The target is a Peptidase M15A C-terminal domain-containing protein from Pseudomonadota.

Target sequence: MIDPQITPNFHLKEWKTHDGTGVPWDLIENVTKCAHNLQVLRNEIGKPITIISGFRNLTYNTKIGSKPTSQHVKGTAADIKVRGMSPKDVANAIEDLINDGKMDQGGVGVYSSFTHYDCRGKKARWRG

Starting nanobody, numbered sequentially along the chain: QVQLVESGGGSVQAGGSLRLSCAASGVTVSTVIMGWFRQAPGKQREFVAAIFPTRGSTYYADSVKGRFTITRDNAKNTMYLQMDSLKPEDTAVYYCNALEVGPGHTIYNYWGQGTQVTVSS

Modelled complex:
């Protein structure tokens, strides 16, 4: 099976839960929307974006101690890294794009080694 | 206006074949995710197969892998589902689906009217 390409730089397998399970089809709309938002970021910064965590099935999400309401369970989220940018720099780039109306409003979380983005539609900001 | 029109459904004996067509207008099949879904009486609608834009990568439900083949003909703006080795469990109304990402990252999800497939023993 060929790995489906969603956007020029993002493939469906990048959202796979780390336990090896794929994105269920009923969440494909959410993953597609998330991927298109990240493609805007990719085009703006001109650097590859690594997705270190995308969709989390509920079992895996519970195992790692995350809430069942996590946007990762809904397929709307990705934890990302960009080589040569701090997590804060990545978050600032996302914030600018949201403020310019180029990315969908959602959650932006800054962690020590990655940035969380989700396209939930409602503003949420935190540090982890 | 986006319209998806399915055809090719019918009755067939187990082990037989059918080819479904989905003629699209208002959307270009090569630029959106095109898919087939099915719904049997008393069950929830379930995913069958999808073909992705650009490179045409395909994705299948486990229950149909090796028996069903999704394709598209860009010149005719039409998607197909070749269904071989049909089983009574494949009996359902089959729906064509298009998933388009529009301006502002809005997701538009379009559905056809459905075509009945009946597989008898």
């Amino acid at each position: 099976m060929i790995d489906p390409q969603i956007t020029p730089n993002f493939h469906l397998k990048e959202w796979k839960t780390h336990d090896g399970t794929g994105v269920p089809w009923d969440l494909i709309e959410n993953v597609t929307k998330c991927a298109h938002n990240l493609q805007v970021l990719r085009n703006e910064i001109g650097k590859p974006i690594t997705i270190i965590s995308g969709f989390r099935n509920l079992t895996y999400n519970t195992k790692i101690g995350s809430k069942p309401t996590s946007q990762h369970v809904k397929g709307t989220a990705a934890d990302i890294k960009v080589r040569g940018m701090s997590p804060k720099d990545v978050a600032n780039a996302i914030e600018d794009l949201i403020n310019d109306g180029k990315m969908d409003q959602g959650g932006v979380g800054v962690y020590s080694s990655f940035t969380h983005y989700d396209c939930r539609g409602k503003k949420a900001r935190w540090r982890g | 206006q986006v319209q998806l029109v399915e055809s090719g459904g019918g009755s067939v004996q187990a082990g037989g074949s059918l080819r479904l067509s989905c003629a699209a207008s208002g959307v270009t099949v090569s630029t959106v995710i095109m898919g087939w879904f099915r719904q049997a009486p008393g069950k929830q609608r379930e995913f069958v197969a999808a073909i992705f834009p650009t490179r045409g990568s395909t994705y299948y439900a486990d229950s149909v892998k090796g028996r069903f083949t999704i394709t598209r003909d860009n010149a005719k703006n039409t998607m197909y589902l070749q269904m071989d080795s049909l089983k009574p469990e494949d009996t359902a109304v089959y729906y064509c689906n298009a998933l388009e990402v529009g301006p502002g990252h809005t997701i538009y999800n379009y559905w056809g009217q459905g075509t009945q497939v009946t597989v008898s023993s």

The structures and binding effects described here are a prediction model's presumably sensible estimates, and none has been measured.

## Ala50→Ile

The first variant changes Ala50, in the nanobody's CDR2 loop, to isoleucine. The alanine rests against Trp25 on a target helix.

This change is predicted to impair binding, so the starting design remains the baseline, the best design so far. The model cannot place the variant confidently on the target. A branched side chain probably takes up room that the tryptophan needs.

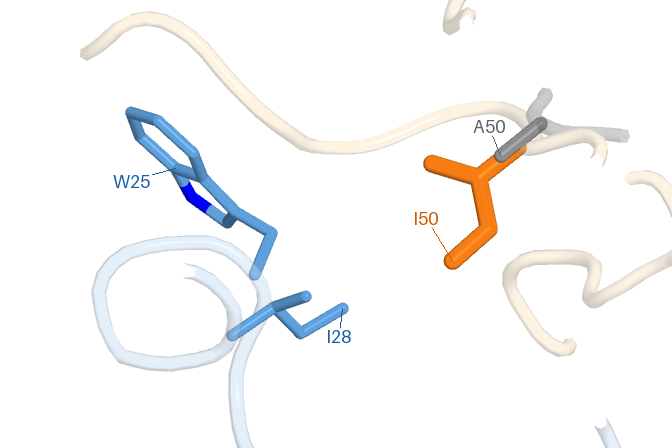
Ala50→Ile near the target's Trp25 and Ile28, with the old side chain in gray, the new one in orange and target residues in blue. Throughout, dashed lines are the polar contacts of just the one model drawn; some don't hold up in repeat predictions, and the text doesn't count them.

## Arg55→Gly

Arg55, also in CDR2, hydrogen-bonds to the target's Gln5 and His11. Changing it to glycine removes the side chain entirely.

The loss is predicted to be harmless, and the baseline stays. Gly55 makes no lasting contact. Elsewhere, the binder's Tyr59 gains a hydrogen bond to the target's Val23 backbone, while its His105 trades a bond with the target's Lys102 backbone for one with Asn37 and leaves Asp104. The arginine's bonds may be worth little because water can satisfy the same groups.

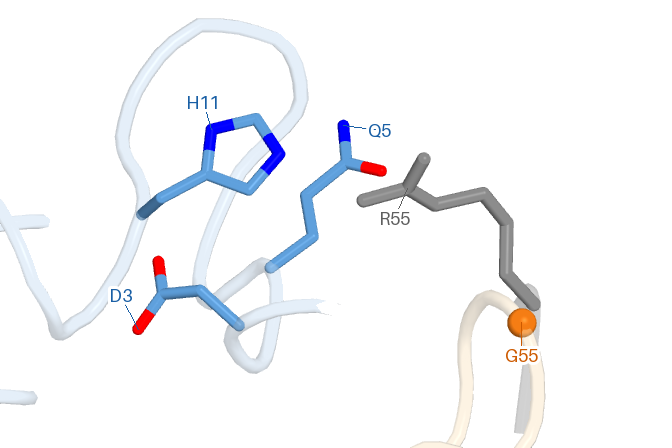
Arg55→Gly beside the target's Asp3, Gln5 and His11.

## Arg55→Ser

Here the same arginine, with its bonds to the target's Gln5 and His11, becomes a small, polar serine.

The variant ranks about level with the baseline and is not kept. Ser55 only grazes Gln5. The binder's Tyr59 picks up the target's Pro4, and its His105 again switches its hydrogen bond from the Lys102 backbone to Asn37. Position 55 seems not to need a long, charged side chain.

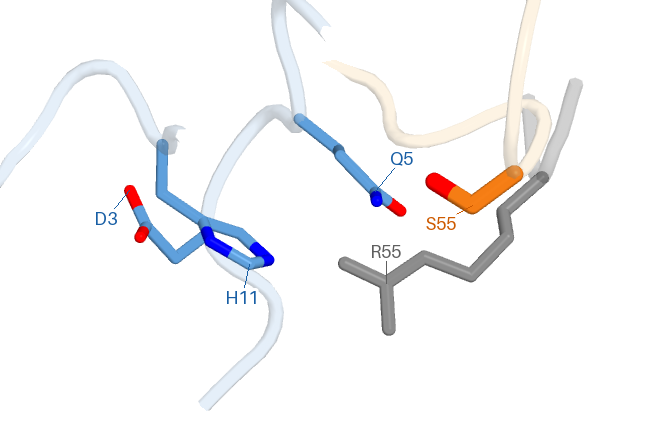
Arg55→Ser beside the target's Asp3, Gln5 and His11.

## Arg55→Trp, Leu99→Arg and Val101→Phe

This variant combines Arg55→Trp with two CDR3 changes, Leu99→Arg and Val101→Phe. On the target, Arg55 bonds to Gln5 and His11, Leu99 lies against Glu29, and Val101 meets His36.

Together they are predicted to be very harmful, and no reliable binding position emerges. The larger CDR3 side chains might crowd the target helix, but no single change can be blamed.

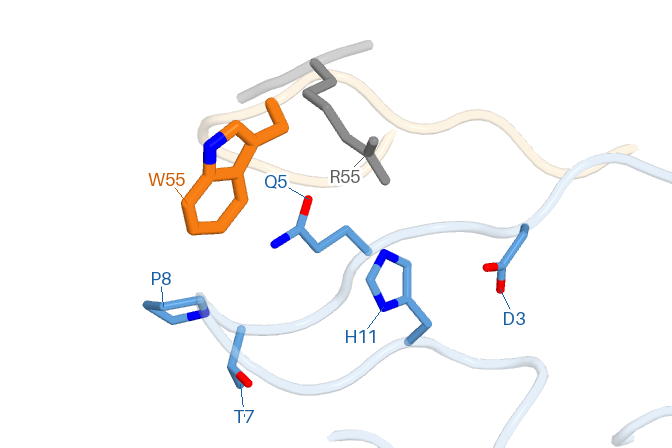
Arg55→Trp with the target's Asp3, Gln5, Thr7, Pro8 and His11.

## His105→Ile

His105 in CDR3 touches the target's Asn37 and Asp104 and hydrogen-bonds to the backbone of its Lys102. The change puts a nonpolar isoleucine there.

This is predicted to improve binding, and the variant becomes the baseline. Ile105 lies along the target helix, against Lys33, His36 and Asn37. Although these residues are polar, their carbon chains and ring offer surface to cover, and that packing apparently outweighs the lost hydrogen bond.

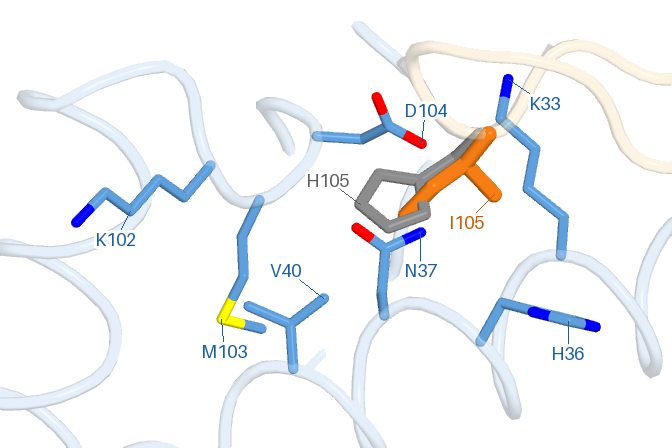
His105→Ile among the target's Lys33, His36, Asn37, Val40, Lys102, Met103 and Asp104.

## Ile33→Val, Phe52→Tyr and Tyr59→His

Three conservative changes come together: Ile33→Val in CDR1, and Phe52→Tyr and Tyr59→His in CDR2. All the old residues touch the target's Trp25, and Phe52 also meets its Pro4.

The variant ranks far lower, and the model finds no convincing way to dock it. Each change makes the tryptophan's surroundings less filled or more polar, which may explain the result, though their effects cannot be separated here.

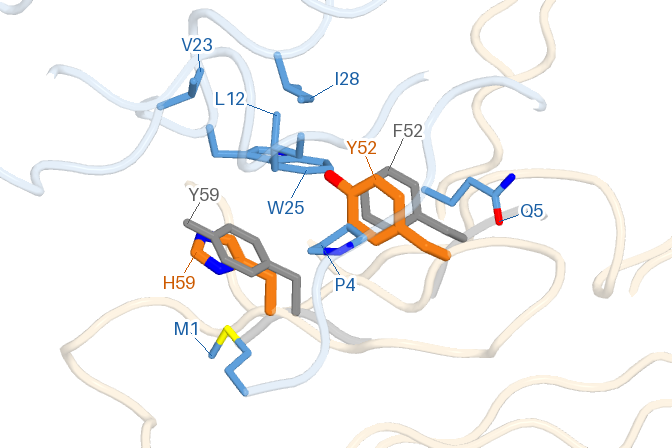
Phe52→Tyr and Tyr59→His with the target's Met1, Pro4, Gln5, Leu12, Val23, Trp25 and Ile28.

## Phe52→Ser

The binder's Phe52 sets its ring against the target's Pro4 and Trp25. This variant changes it alone, to serine.

The prediction is that binding is severely impaired, with no trustworthy complex to inspect. Proline and tryptophan both pair well with a nonpolar aromatic ring, and a small hydroxyl-bearing side chain is probably a poor substitute.

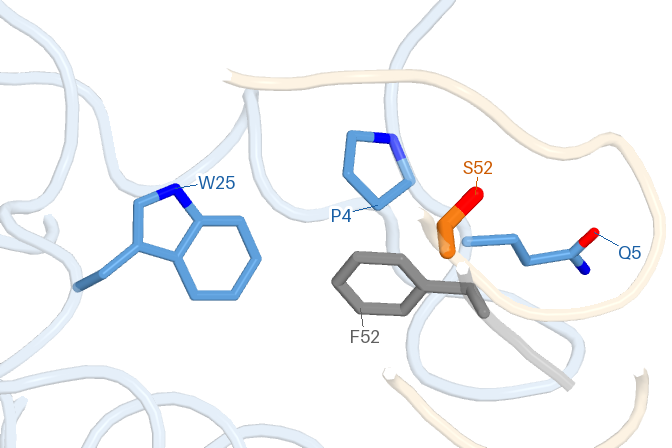
Phe52→Ser near the target's Pro4, Gln5 and Trp25.

## Tyr59→Met

Tyr59 in CDR2, another neighbor of the target's Trp25, becomes methionine.

The variant ranks higher and takes over as the baseline, carrying Ile105 with it. Met59 keeps the contact with Trp25 and also reaches the target's Ile28, while the binder's Phe52 loses touch with Trp25. A flexible, nonpolar chain can likely follow this hydrophobic surface more closely than a rigid ring.

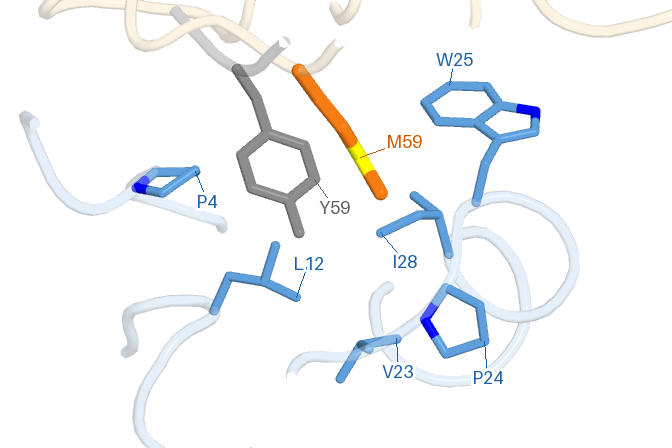
Tyr59→Met with the target's Pro4, Leu12, Val23, Pro24, Trp25 and Ile28.

## Ser57→Val

In the current baseline, Ser57 of CDR2 touches the target's Ile2 and Pro4 and hydrogen-bonds to the backbone of Ile2 and Asp3. It now becomes valine.

The change is predicted to be harmful and is dropped. Val57 still touches Ile2 and Pro4, but the hydrogen bonds are gone. A spot this close to the target's backbone probably suits a small, polar side chain better than a branched one.

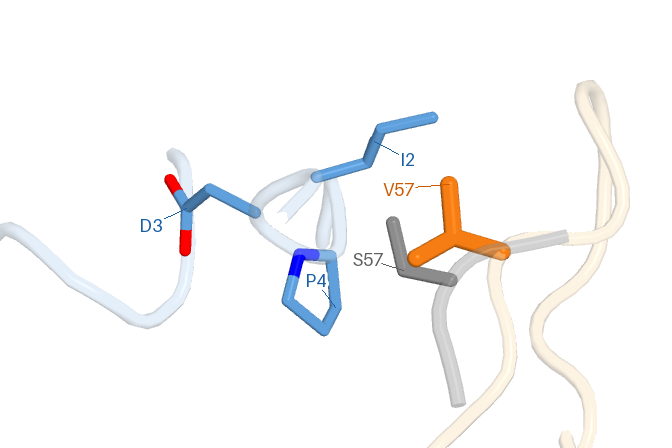
Ser57→Val beside the target's Ile2, Asp3 and Pro4.

## Val101→Asn

Val101 in CDR3 leans on the target's His36. Its replacement, asparagine, is similar in size but polar.

This variant ranks far below the baseline, and its placement on the target is uncertain. The valine presumably provides a nonpolar contact with the histidine ring, whereas an amide would have to shed water there with no assured partner in return.

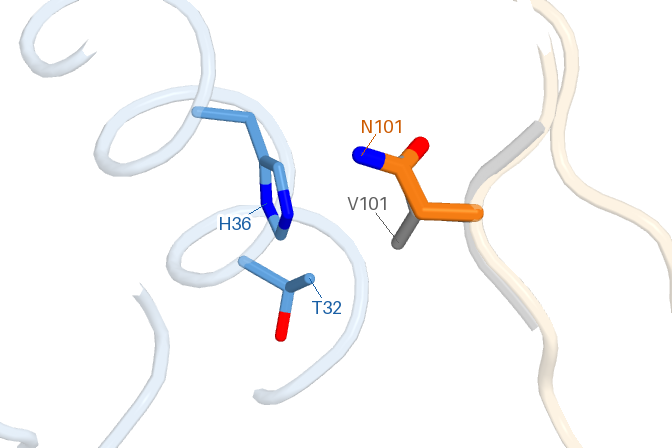
Val101→Asn near the target's Thr32 and His36, with the variant laid onto the earlier design's pose.

## Phe52→Tyr

Phe52→Tyr now appears by itself, adding just a hydroxyl to a binder ring that touches the target's Pro4.

That small addition is predicted to be very harmful, and the model cannot settle on a binding position. The hydroxyl may lack either room or a bonding partner. Taken with the serine result, this suggests that the site wants a wholly nonpolar ring. It could also account for the earlier triple variant containing Tyr52.

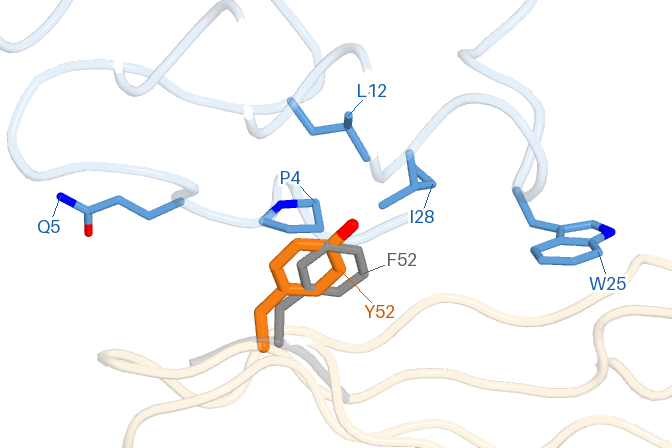
Phe52→Tyr with the target's Pro4, Gln5, Leu12, Trp25 and Ile28.

## Thr54→Arg, Ser57→Thr and Leu99→Ile

This variant joins Thr54→Arg and Ser57→Thr in CDR2 with Leu99→Ile in CDR3. On the target, Thr54 just brushes Gln5, Ser57 touches Ile2 and Pro4 and bonds to the Ile2 and Asp3 backbone, and Leu99 meets Glu29.

The combination ranks lower, leaving the baseline in place. Arg54 finds no stable partner, and Thr57 touches Ile2, Asp3 and Pro4 without the serine's hydrogen bonds. Ile99 contacts Trp25 instead of Glu29, and the binder's Met59 loses the target's Ile28. Any of these could contribute.

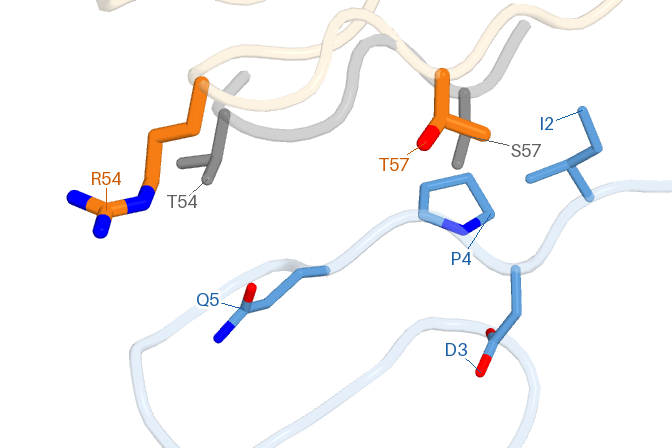
Ser57→Thr and Thr54→Arg beside the target's Ile2, Asp3, Pro4 and Gln5.

## Ser57→Trp

The binder's Ser57, nestled against the target's Ile2 and Pro4 and bonded to the nearby backbone, is changed to tryptophan.

Binding is predicted to be greatly impaired. Trp57 touches Ile2, Asp3 and Pro4 but makes no hydrogen bond to them. The penalty exceeds valine's, which fits the idea that space here is limited.

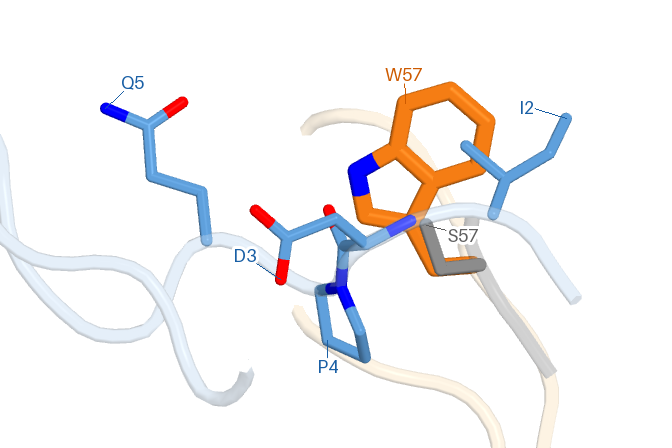
Ser57→Trp beside the target's Ile2, Asp3, Pro4 and Gln5.

## Thr54→Ile, Arg55→Gly and Gly104→Arg

Thr54→Ile and Arg55→Gly in CDR2 come with Gly104→Arg in CDR3. In the baseline, Thr54 skims the target's Gln5, Arg55 now rests on its Ile2, and Gly104 only grazes its Asp104.

The set is predicted to be helpful, and all three changes join Met59 and Ile105 in the new baseline. Ile54 spreads across the target's Gln5, Thr7 and Pro8. Gly55 has no lasting contact, Arg104 lightly touches the target's Gly101 and Asp104, and the binder's Ser57 loses its bond to the Ile2 backbone. The isoleucine's extra packing is a plausible source of the gain, but this variant does not isolate it.

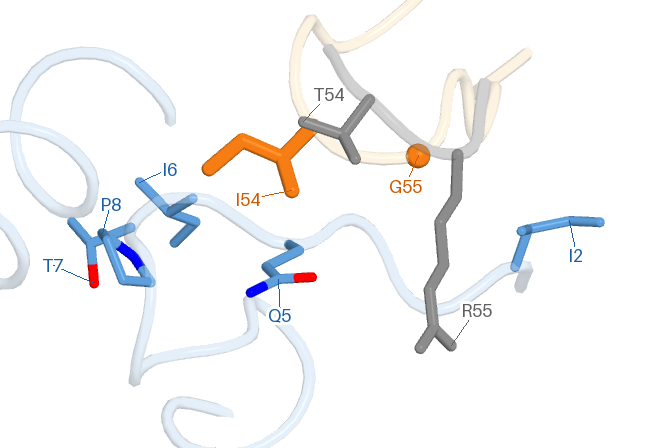
Thr54→Ile and Arg55→Gly with the target's Ile2, Gln5, Ile6, Thr7 and Pro8.

## Phe52→Tyr, Ser57→Arg and Leu99→Gln

The binder's Phe52 and Ser57, both touching the target's Pro4, become tyrosine and arginine. Its Leu99, against the target's Glu29, becomes glutamine.

The result ranks far lower, with no dependable model of the complex. Tyr52 alone had a similar predicted effect, so little can be learned about the other changes.

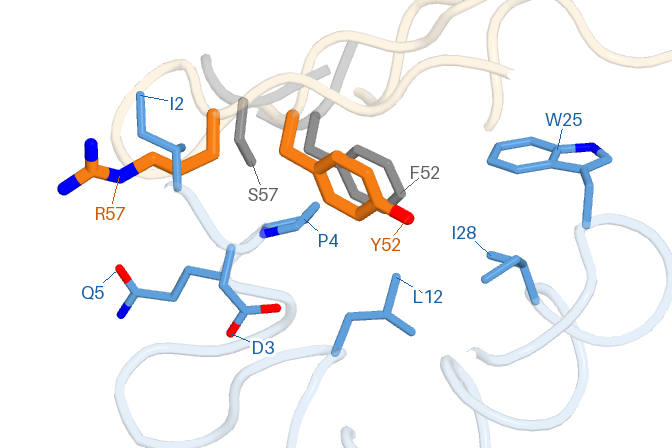
Ser57→Arg and Phe52→Tyr with the target's Ile2, Asp3, Pro4, Gln5, Leu12, Trp25 and Ile28.

## Ile54→Val

The binder's Ile54 covers the target's Gln5, Thr7 and Pro8. Valine shortens it by one carbon.

The trim is predicted to impair binding, so isoleucine stays. Val54 holds on to Gln5 but no longer reaches Thr7 or Pro8, and a new contact between the binder's Ser57 and the target's Ile2 evidently does not compensate. This supports the idea that reach matters at position 54.

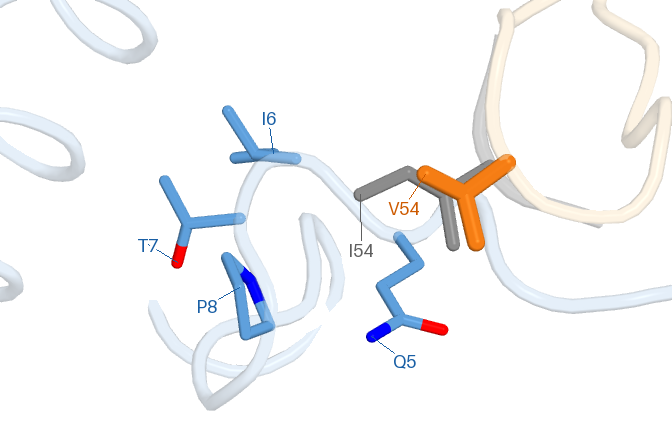
Ile54→Val beside the target's Gln5, Ile6, Thr7 and Pro8.

## Ile33→Asp, Ile54→Leu and Met59→Tyr

This variant makes the changes Ile33→Asp, Ile54→Leu and Met59→Tyr. On the target, Ile33 lightly touches Ile28 and Thr32, Ile54 covers Gln5, Thr7 and Pro8, and Met59 lies against Trp25 and Ile28.

As a group they are predicted to be very harmful. Leu54 keeps the isoleucine's partners, but Asp33 makes no consistent contact, and Tyr59 sits by Ile2 and Pro4, away from Trp25. Losing the methionine and putting a charge near a hydrophobic patch are both plausible causes.

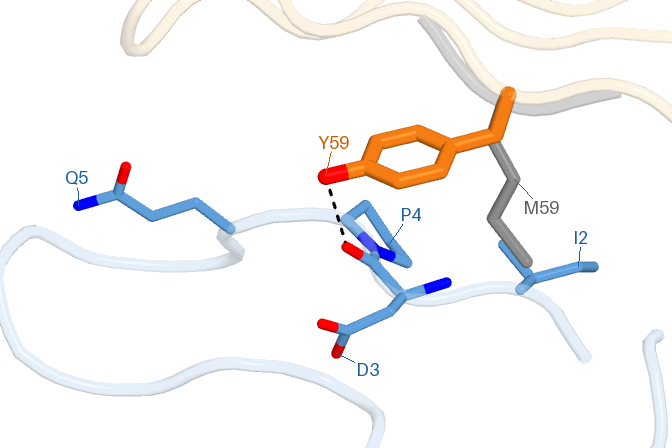
Met59→Tyr near the target's Ile2, Asp3, Pro4 and Gln5, with the old binder laid onto the new pose.

## Ser57→Ile

The binder's Ser57, which in this baseline simply touches the target's Pro4, becomes isoleucine.

The variant ranks lower and is set aside. Ile57 keeps the Pro4 contact, and the binder's Phe52 regains the target's Trp25, so the contacts do not explain the drop. With no steady hydrogen bond to lose this time, serine's small size may be its main advantage.

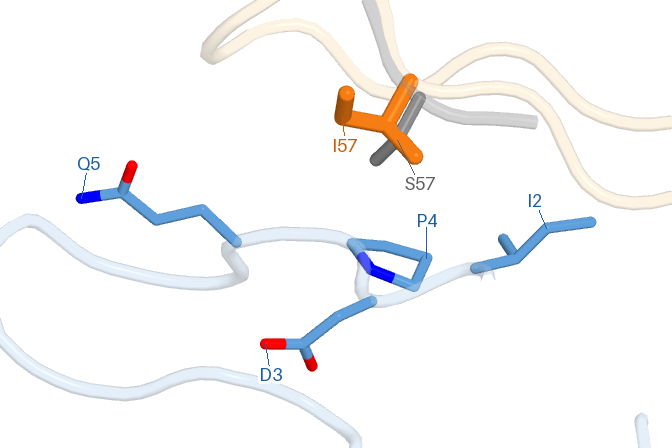
Ser57→Ile beside the target's Ile2, Asp3, Pro4 and Gln5.

## What this target wants

The best design carries Thr54→Ile, Arg55→Gly, Tyr59→Met, Gly104→Arg and His105→Ile. It ranks far higher than the start, and its interface is predicted with confidence.

Final sequence: QVQLVESGGGSVQAGGSLRLSCAASGVTVSTVIMGWFRQAPGKQREFVAAIFPIGGSTMYADSVKGRFTITRDNAKNTMYLQMDSLKPEDTAVYYCNALEVGPRITIYNYWGQGTQVTVSS

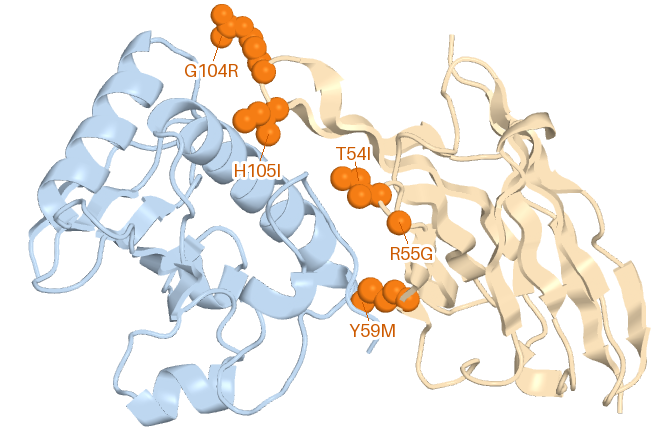
The final complex, with the target in pale blue, the binder in pale orange and the side chains that differ from the start as orange spheres.

The predictions favor close, mostly nonpolar packing on the target's helical surface and N-terminal loop. The target's Trp25 is held by the binder's framework residues Phe37 and Phe47, which were never varied, and by a flexible Met59 that also reaches Ile28. Nearby, position 50 does better as alanine than as isoleucine.

Along the N-terminal loop, the target's Pro4 favors phenylalanine at binder position 52 and a small serine at 57. Position 54 benefits from a nonpolar chain long enough to span Gln5, Thr7 and Pro8. Position 55 can do without a side chain.

In CDR3, the predictions favor nonpolar Val101 against the target's His36, and Ile105 across Lys33, His36 and Asn37. The binder's Leu99 and Ile107 rest on the target's Glu29, and Asn109 hydrogen-bonds to it, though none of these was tested alone. The value of the binder's Arg104 is also unresolved.

The predictions argue against a hydroxyl or loss of the ring at binder position 52, extra bulk at 50 or 57, a shorter chain at 54, and a polar side chain at 101.